# Fitting an antibody Fv to the sulfur carrier protein ThiS

The site on Vibrio ThiS poses a mixed chemical problem. Nonpolar side chains on its β-strands lie among loops rich in acids and amides, and the chain runs out into a short C-terminal tail. A binder has to cover the hydrocarbon without leaving the neighbouring polar groups buried and unpaired. Every structure and outcome here is computed by structure prediction, and none has been measured.

Target sequence: MQIKINDQTYSFEDGLTLSAVIDRQTLPQSGSVYALNEQIIPKVNWEKTPLKDGDEIALFQVIAGG

Starting Fv: VH: EVQLVESGPSLVKPSQTLSLTCSVTGDKSTNKAWNWIRKFPGNKLEFMGYIIGKEYTIYKPSLKSRISITRDTSKNQYFLQLNSVTAEDTATYYCAREQQGLYRRHNRIDYWGQGTSVTVSS VL: DIQMTQTTSSLSASLGDGITISCRASQDISKYLNWYQQKPDGTVKLLIYYASNLHSGVPSRFSGSGSGTDYSLTISNLEQEDIATYFCQQANSLPYTFGGGTKLEIK

Modelled complex:
Amino acid sequence: MQIKINDQTYSFEDGLTLSAVIDRQTLPQSGSVYALNEQIIPKVNWEKTPLKDGDEIALFQVIAGG
Amino acid sequence: EVQLVESGPSLVKPSQTLSLTCSVTGDKSTNKAWNWIRKFPGNKLEFMGYIIGKEYTIYKPSLKSRISITRDTSKNQYFLQLNSVTAEDTATYYCAREQQGLYRRHNRIDYWGQGTSVTVSS
Amino acid sequence: DIQMTQTTSSLSASLGDGITISCRASQDISKYLNWYQQKPDGTVKLLIYYASNLHSGVPSRFSGSGSGTDYSLTISNLEQEDIATYFCQQANSLPYTFGGGTKLEIK
């Protein structure tokens, strides 16, 4: 499957979750917000959110002090 | 080419709600933070907040009790509401697009609207 | 909130000169510092991001430097179109904060 992350396209095997893609690409976790097709996915749901071909992931790095 | 245009009233009475619209053309991307920034008399710029995705907002803490930023993705517009305004809210209001990348060092506010002047007065 | 200070509020220079505008943060901002230009007509443009990266389409006579708390914007070979107010902005932490601006005039 092909997945877009912040305007760059990546290839992965089918059946991966958002959590698996974040881990494989060593993407930021702390201070980060992820959207799948413009819907924010809370961190508690990353591991139970499956991805499909053509999905768009947007990563936002929110720098909150506390 | 990306363009942002602010619209709304130029005069608002104290205690009322200021409502502004930002219309965006030339960009339908899903990975931007959509900012509201204002410039006071005396050239002081203030970040007010931004929206990401459909509904995730970050506000300047001092404004949090009176600010709302919303977005209509179908019209490529986003909005500012500022409640209970006083003369201290008199400013030029800008909408601005923030590019966010995979790496934090690439984050920047790369497109600004022309700004709209708002006076709060009786 | 992180205070951003531009101690010089206005500068006068001649065409062809070089100038440097300073910006200081109240704490370490780890190079998360951007520079913006506001022309007299009110238009605002990004010049530099992450202290030293030139934004696309910005002339190479603009450059940025600095680390920690001390940052600078340098404009070489000044042109008439460089008449503007220049603002620094930290992006290290929310809320973003801006310097008070430095107005450049060409004499």
């Amino acid at each position: 499957m092909q997945i877009k992350i912040n305007d760059q396209t990546y290839s992965f095997e089918d059946g991966l979750t958002l959590s698996a893609v974040i881990d494989r690409q060593t993407l930021p976790q702390s201070g980060s917000v992820y959207a799948l097709n413009e819907q924010i996915i809370p961190k508690v749901n990353w591991e139970k959110t499956p991805l499909k071909d053509g999905d768009e992931i947007a990563l936002f790095q929110v720098i909150a002090g506390g | 080419e990306v363009q942002l245009v602010e619209s709304g009233p130029s005069l608002v009475k104290p205690s009322q709600t200021l409502s502004l619209t930002c219309s965006v053309t030339g960009d339908k991307s899903t990975n931007k933070a959509w900012n509201w920034i204002r410039k006071f008399p005396g050239n002081k710029l203030e970040f007010m907040g931004y929206i990401i995705g459909k509904e995730y907002t970050i506000y300047k803490p001092s404004l949090k009790s009176r600010i709302s930023i919303t977005r209509d993705t179908s019209k490529n517009q986003y909005f500012l509401q500022l409640n209970s305004v006083t003369a201290e809210d008199t400013a030029t209001y800008y909408c601005a697009r923030e590019q966010q990348g995979l790496y934090r060092r690439h984050n920047r506010i790369d497109y600004w609207g022309q700004g709209t002047s708002v006076t709060v007065s009786s | 909130d992180i205070q951003m200070t531009q101690t010089t509020s206005s500068l006068s220079a001649s065409l062809g000169d070089g100038i440097t505008i300073s910006c200081r943060a109240s704490q370490d901002i780890s190079k998360y510092l951007n520079w913006y230009q506001q022309k007299p007509d009110g238009t605002v443009k990004l010049l530099i991001y992450y202290a030293s990266n030139l934004h696309s389409g910005v002339p190479s006579r603009f450059s940025g430097s600095g680390s920690g708390t001390d940052y600078s914007l340098t404009i070489s070979n000044l042109e008439q179109e460089d008449i503007a107010t220049y603002f620094c902005q930290q992006a290290n932490s929310l809320p973003y904060t801006f310097g008070g601006g430095t107005k450049l005039e060409i004499k």

HC and LC mark the antibody's heavy and light chains, and residues without either label belong to ThiS. Numbering is sequential along each chain. Each step mutates the parent sequence, meaning the best design up to that point.

In the starting model, HC CDR-H2 covers Val33, Ile40 and Phe60, while CDR-H3 runs beside Gln61. HC Arg71, in the framework, forms a salt bridge with Glu38, and LC CDR-L3 meets the tail.

## Step 1. HC Ile58Tyr/Asn107Thr

HC Ile58 in CDR-H2 grazes Val62, and HC Asn107 in CDR-H3 makes similarly light contact with Gln61. The double mutant scores below the parent sequence. It yields no reliable model of the complex, so there are no new contacts to read. Tyrosine may be too bulky beside Val62, but the two mutations cannot be judged separately.

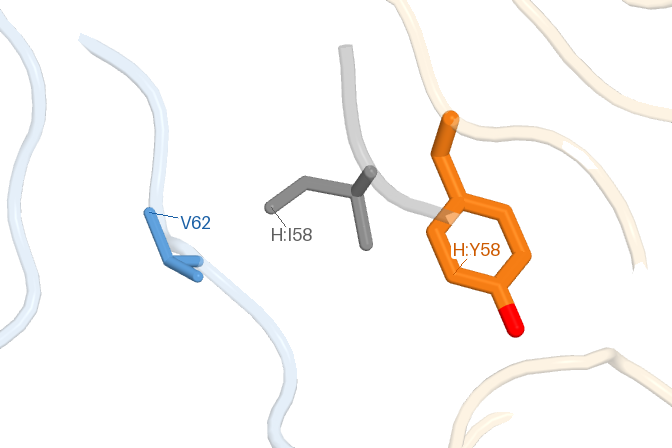
HC Ile58Tyr beside Val62, with the old side chain gray, the new one orange and the target's residues blue. Only one of the repeated predictions is pictured each time, with dashes for its possible hydrogen bonds; the text counts only contacts that most of the models share.

## Step 2. HC Asn31Lys

HC Asn31 in CDR-H1 rests against Asn6 and hydrogen-bonds to Asp7. With lysine here, the design scores below its parent, and its placement on ThiS becomes uncertain. A positive charge near an aspartate looks attractive, but the short amide probably fits this turn in a way that a long, flexible amine cannot.

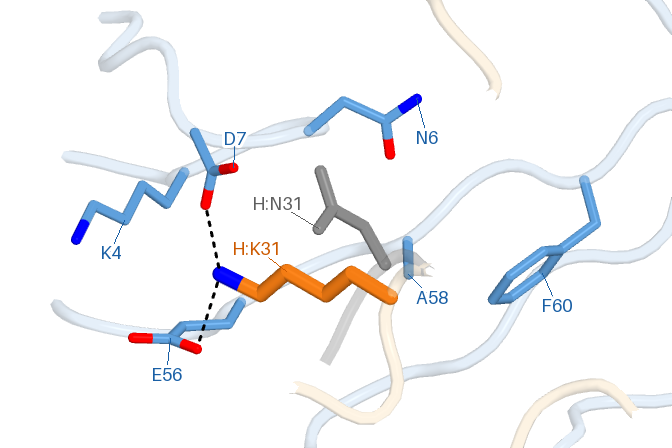
HC Asn31Lys with Asn6, Asp7 and neighbouring target residues.

## Step 3. LC Asn92Arg

LC Asn92 in CDR-L3 just brushes Ile63. The arginine variant scores level with the parent sequence and is not kept. Arginine makes the same marginal contact and finds no charged partner, which suggests that the side chain faces mostly solvent.

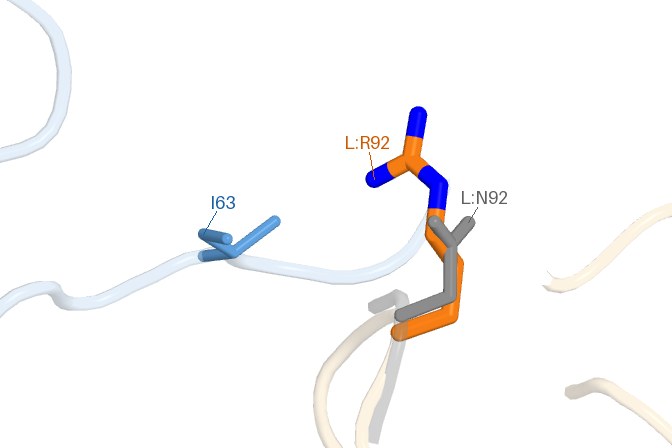
LC Asn92Arg near Ile63.

## Step 4. HC Arg104Ser

HC Arg104 in CDR-H3 lies against Ile63. Shortening it to serine leaves the design scoring about the same, so arginine stays.

Serine only skims Gln61, and the loop's contacts shift. HC Leu102 loses its backbone hydrogen bond to Gln61, but it and HC Tyr103 now pack against Leu27, and the tyrosine bonds to the backbone of Gln25. These gains plausibly offset the losses.

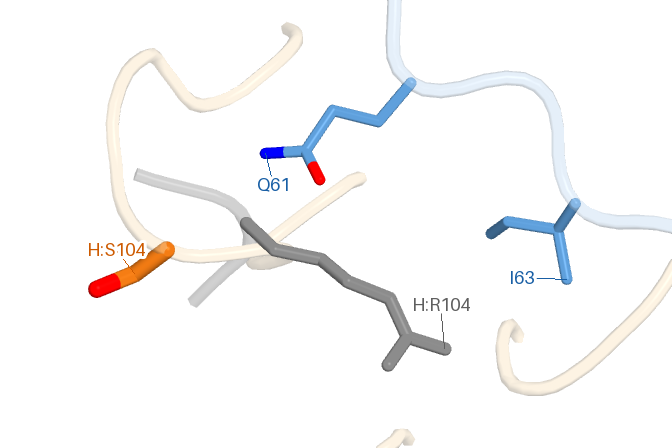
HC Arg104Ser with Gln61 and Ile63.

## Step 5. HC Ala33Leu

The methyl group of HC Ala33 in CDR-H1 just reaches Phe60. Leucine scores below the parent, and the prediction no longer settles on a dependable complex. More hydrocarbon beside an aromatic ring helps only if there is room, and here there may be too little.

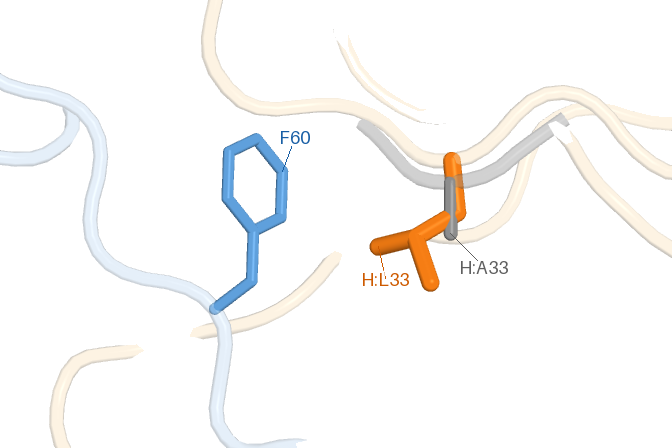
HC Ala33Leu next to Phe60.

## Step 6. HC Ile52Met

HC Ile52 in CDR-H2 sits against both Val33 and Phe60. The methionine variant also scores below the parent sequence, with no trustworthy binding mode to inspect. Both residues are nonpolar and similar in volume, so shape is the likely difference: a stiff, β-branched side chain may suit this patch better than a flexible, linear one.

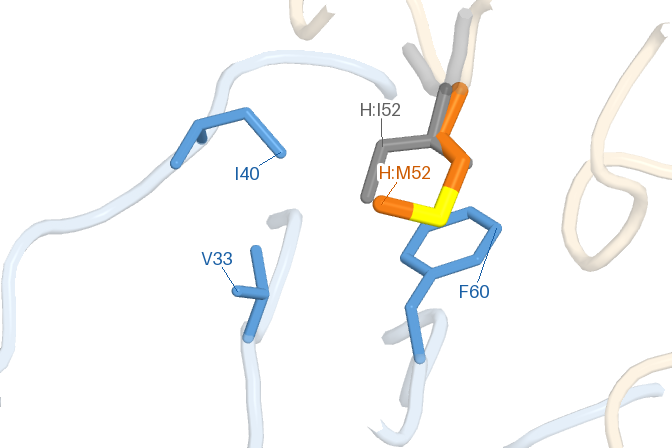
HC Ile52Met with Val33, Ile40 and Phe60.

## Step 7. HC Gln99His

HC Gln99 in CDR-H3 has no persistent contact with ThiS. Histidine scores above the parent and is carried forward. Its ring comes just within reach of Asp7. An imidazole can donate a hydrogen bond to a carboxylate, and later models do show that bond, although the faint contact at this stage only partly explains the gain.

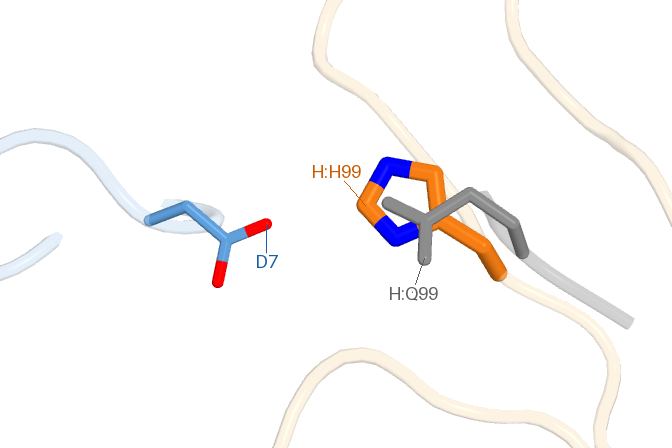
HC Gln99His near Asp7.

## Step 8. LC Leu94Arg

In the current parent, LC Leu94 of CDR-L3 packs against Ile63 and makes main-chain hydrogen bonds with the backbones of Ile63 and Gly65. Arginine scores far below it.

The new residue merely grazes Val62 and Ala64, and both hydrogen bonds are gone. Arginine has the same backbone groups as leucine, so the nonpolar side chain probably holds the tail where the two main chains can pair.

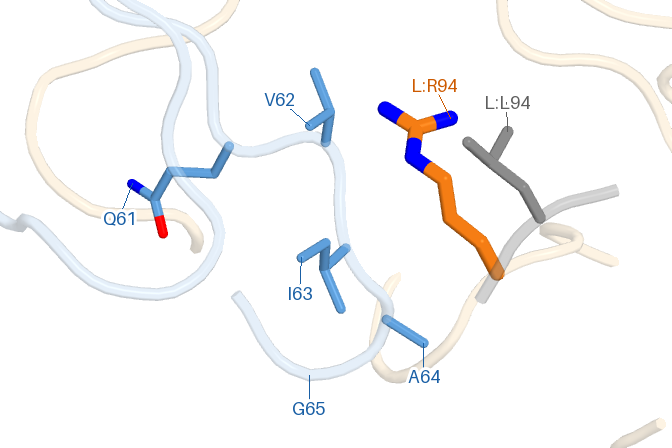
LC Leu94Arg beside the target segment from Gln61 to Gly65.

## Step 9. HC Thr30Gln

HC Thr30 in CDR-H1 packs against Glu38 alone. The glutamine variant scores far above its parent and becomes the new parent sequence.

Glutamine spans Asn37, Glu38 and Glu56 and hydrogen-bonds to the backbone of Glu38. Elsewhere, HC Leu102 picks up contact with Gln8. The extra reach and the neutral amide seem well matched to these acidic loops, covering more surface while still giving it a polar partner.

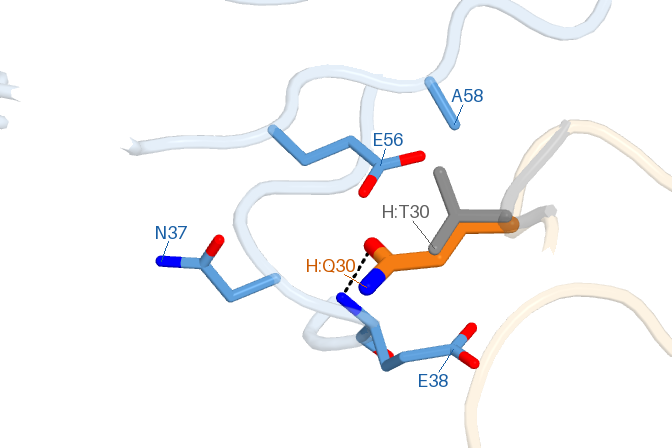
HC Thr30Gln with Asn37, Glu38, Glu56 and Ala58.

## Step 10. LC Asn53Thr

LC Asn53 in CDR-L2 makes no lasting contact with the target. Threonine scores on a par with the parent, which is retained. It too stays clear of ThiS, so the exchange of small polar residues has little to act on.

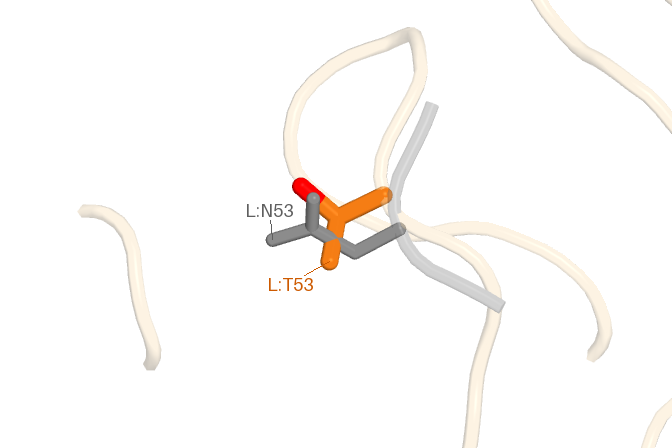
LC Asn53Thr, with no target residue close enough to be drawn.

## Step 11. HC Gln30Ile/Lys54Asn

Both positions meet Glu38. HC Gln30 bonds to its backbone while also touching Asn37 and Glu56, and HC Lys54 in CDR-H2 packs against it and shares a main-chain hydrogen bond with it. Together, the mutations score far below the parent sequence.

Isoleucine lies against Glu56 and Ala58, asparagine hardly reaches Glu38, and both hydrogen bonds disappear. So do the contacts of HC Ile52 with Ile40, HC His99 with Asp7 and HC Leu102 with Gln8. Releasing the Glu38 loop probably loosens the wider interface, though neither mutation can be assigned the loss alone.

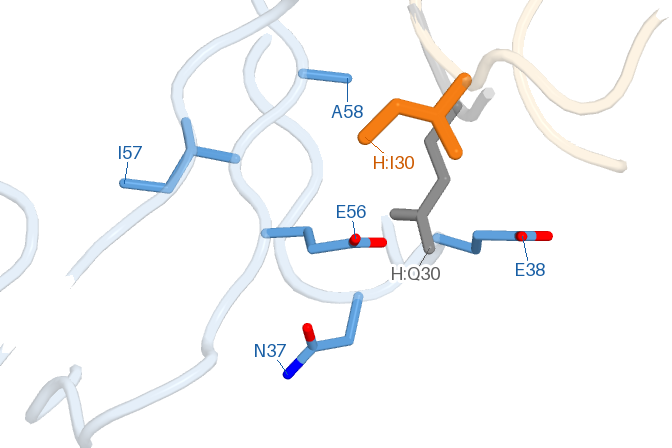
HC Gln30Ile with Asn37, Glu38, Glu56, Ile57 and Ala58.

## Step 12. LC His55Gln

LC His55 in CDR-L2 does not consistently touch ThiS. The mutant scores much like its parent and is set aside. Glutamine finds no target contact either, consistent with this loop lying outside the interface.

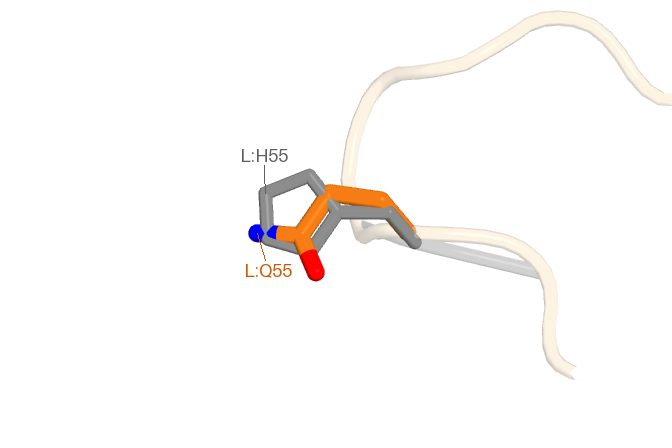
LC His55Gln, with no target residue near enough to appear.

## Step 13. HC Glu55Asp/Gly101Ala

HC Glu55 in CDR-H2 brushes Gln39, while HC Gly101 in CDR-H3 now hydrogen-bonds through its backbone to Asn6. The pair scores above the parent sequence, and both mutations are carried forward.

Aspartate has no regular target contact, and alanine only lightly touches Asn6 and Asp7, so the contacts do not explain the improvement. Alanine might stiffen CDR-H3, or the shorter acid might keep its charge away from an acidic surface. Either mutation could be responsible.

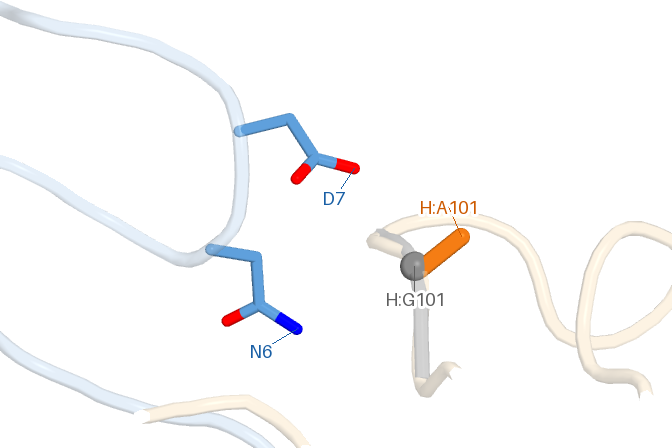
HC Gly101Ala with Asn6 and Asp7.

## Step 14. HC Arg104Lys

HC Arg104 by now packs against both Gln61 and Ile63. Lysine scores below the parent despite preserving the charge.

It makes only glancing contact with Gln61 and Ala64, and LC Leu94 loses its packing against Ile63 along with both backbone bonds to the tail. Arginine may help hold that segment against the light chain. It is not indispensable, since serine is tolerated in an earlier parent, but that variant gains other contacts and lysine does not.

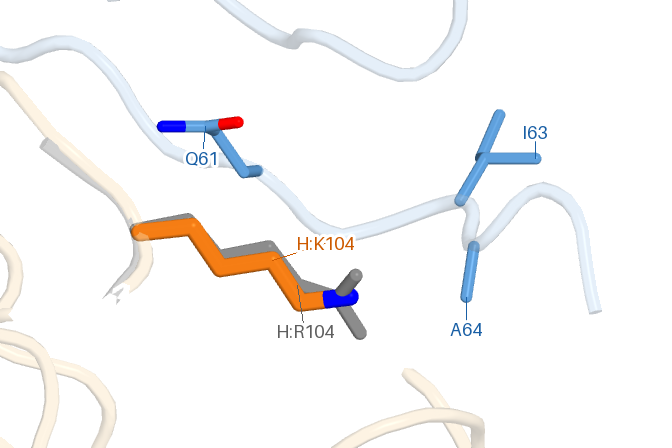
HC Arg104Lys with Gln61, Ile63 and Ala64.

## Step 15. HC Gly53Thr

HC Gly53 in CDR-H2 lies at the edge of contact with Glu38 and Phe60. Threonine scores below the parent sequence and is dropped.

It packs against Ile40, while HC Tyr56 gains Val62 and HC Leu102 makes a backbone bond to Gln61. However, HC Gln30 loses Asn37, HC Ile52 loses Val33, and HC Lys54 no longer pairs with the Glu38 backbone. The added side chain seems to displace the loop, costing more than the new contacts return.

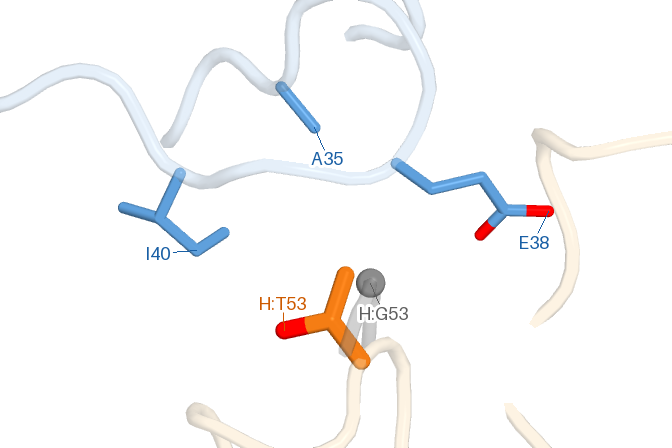
HC Gly53Thr with Ala35, Glu38 and Ile40.

## The resulting design

The best design is the one from step 13, carrying HC Thr30Gln/Glu55Asp/Gln99His/Gly101Ala with an unchanged light chain. It scores far above the starting Fv, and its interface is predicted with confidence.

Final Fv: VH: EVQLVESGPSLVKPSQTLSLTCSVTGDKSQNKAWNWIRKFPGNKLEFMGYIIGKDYTIYKPSLKSRISITRDTSKNQYFLQLNSVTAEDTATYYCAREHQALYRRHNRIDYWGQGTSVTVSS VL: DIQMTQTTSSLSASLGDGITISCRASQDISKYLNWYQQKPDGTVKLLIYYASNLHSGVPSRFSGSGSGTDYSLTISNLEQEDIATYFCQQANSLPYTFGGGTKLEIK

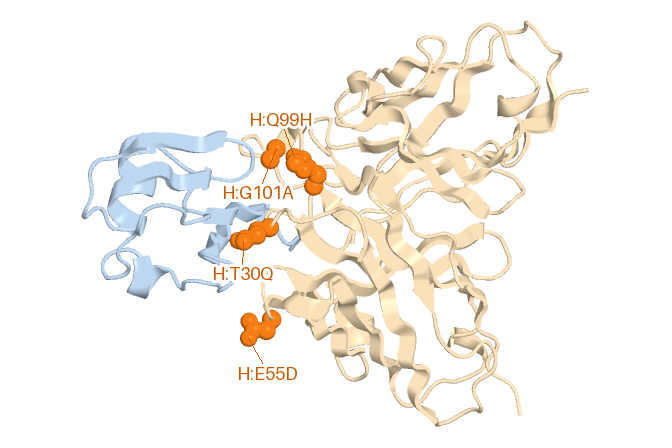
The final complex, with ThiS pale blue, the Fv pale orange and the side chains that differ from the start as orange spheres.

## What ThiS wants from a binder

The predictions favor a snug nonpolar centre. HC Ile52 covers Val33, Ile40 and Phe60, flanked by HC Tyr56 and Ile58. Branched isoleucine is preferred to methionine at HC 52, and HC Ala33 and Gly53 are best left small.

Around that centre, they favor polar groups of the right reach. HC Gln30 bonds to the Glu38 backbone, supported by the main chain of HC Lys54 and the salt bridge from HC Arg71, which is never varied. HC Asn31 and His99 bond to Asp7, while HC Gln100 links Asn6, Phe60 and Gln61. At the tail, the models prefer nonpolar LC Leu94, with its backbone paired to Ile63 and Gly65, and arginine over lysine at HC 104.

The changes to avoid, on this computed evidence, are added bulk near Phe60, long cations at HC 31 or LC 94, and anything that breaks the backbone bonds to Glu38 or the tail. The substitutions tried at LC 53, 55 and 92 make little predicted difference.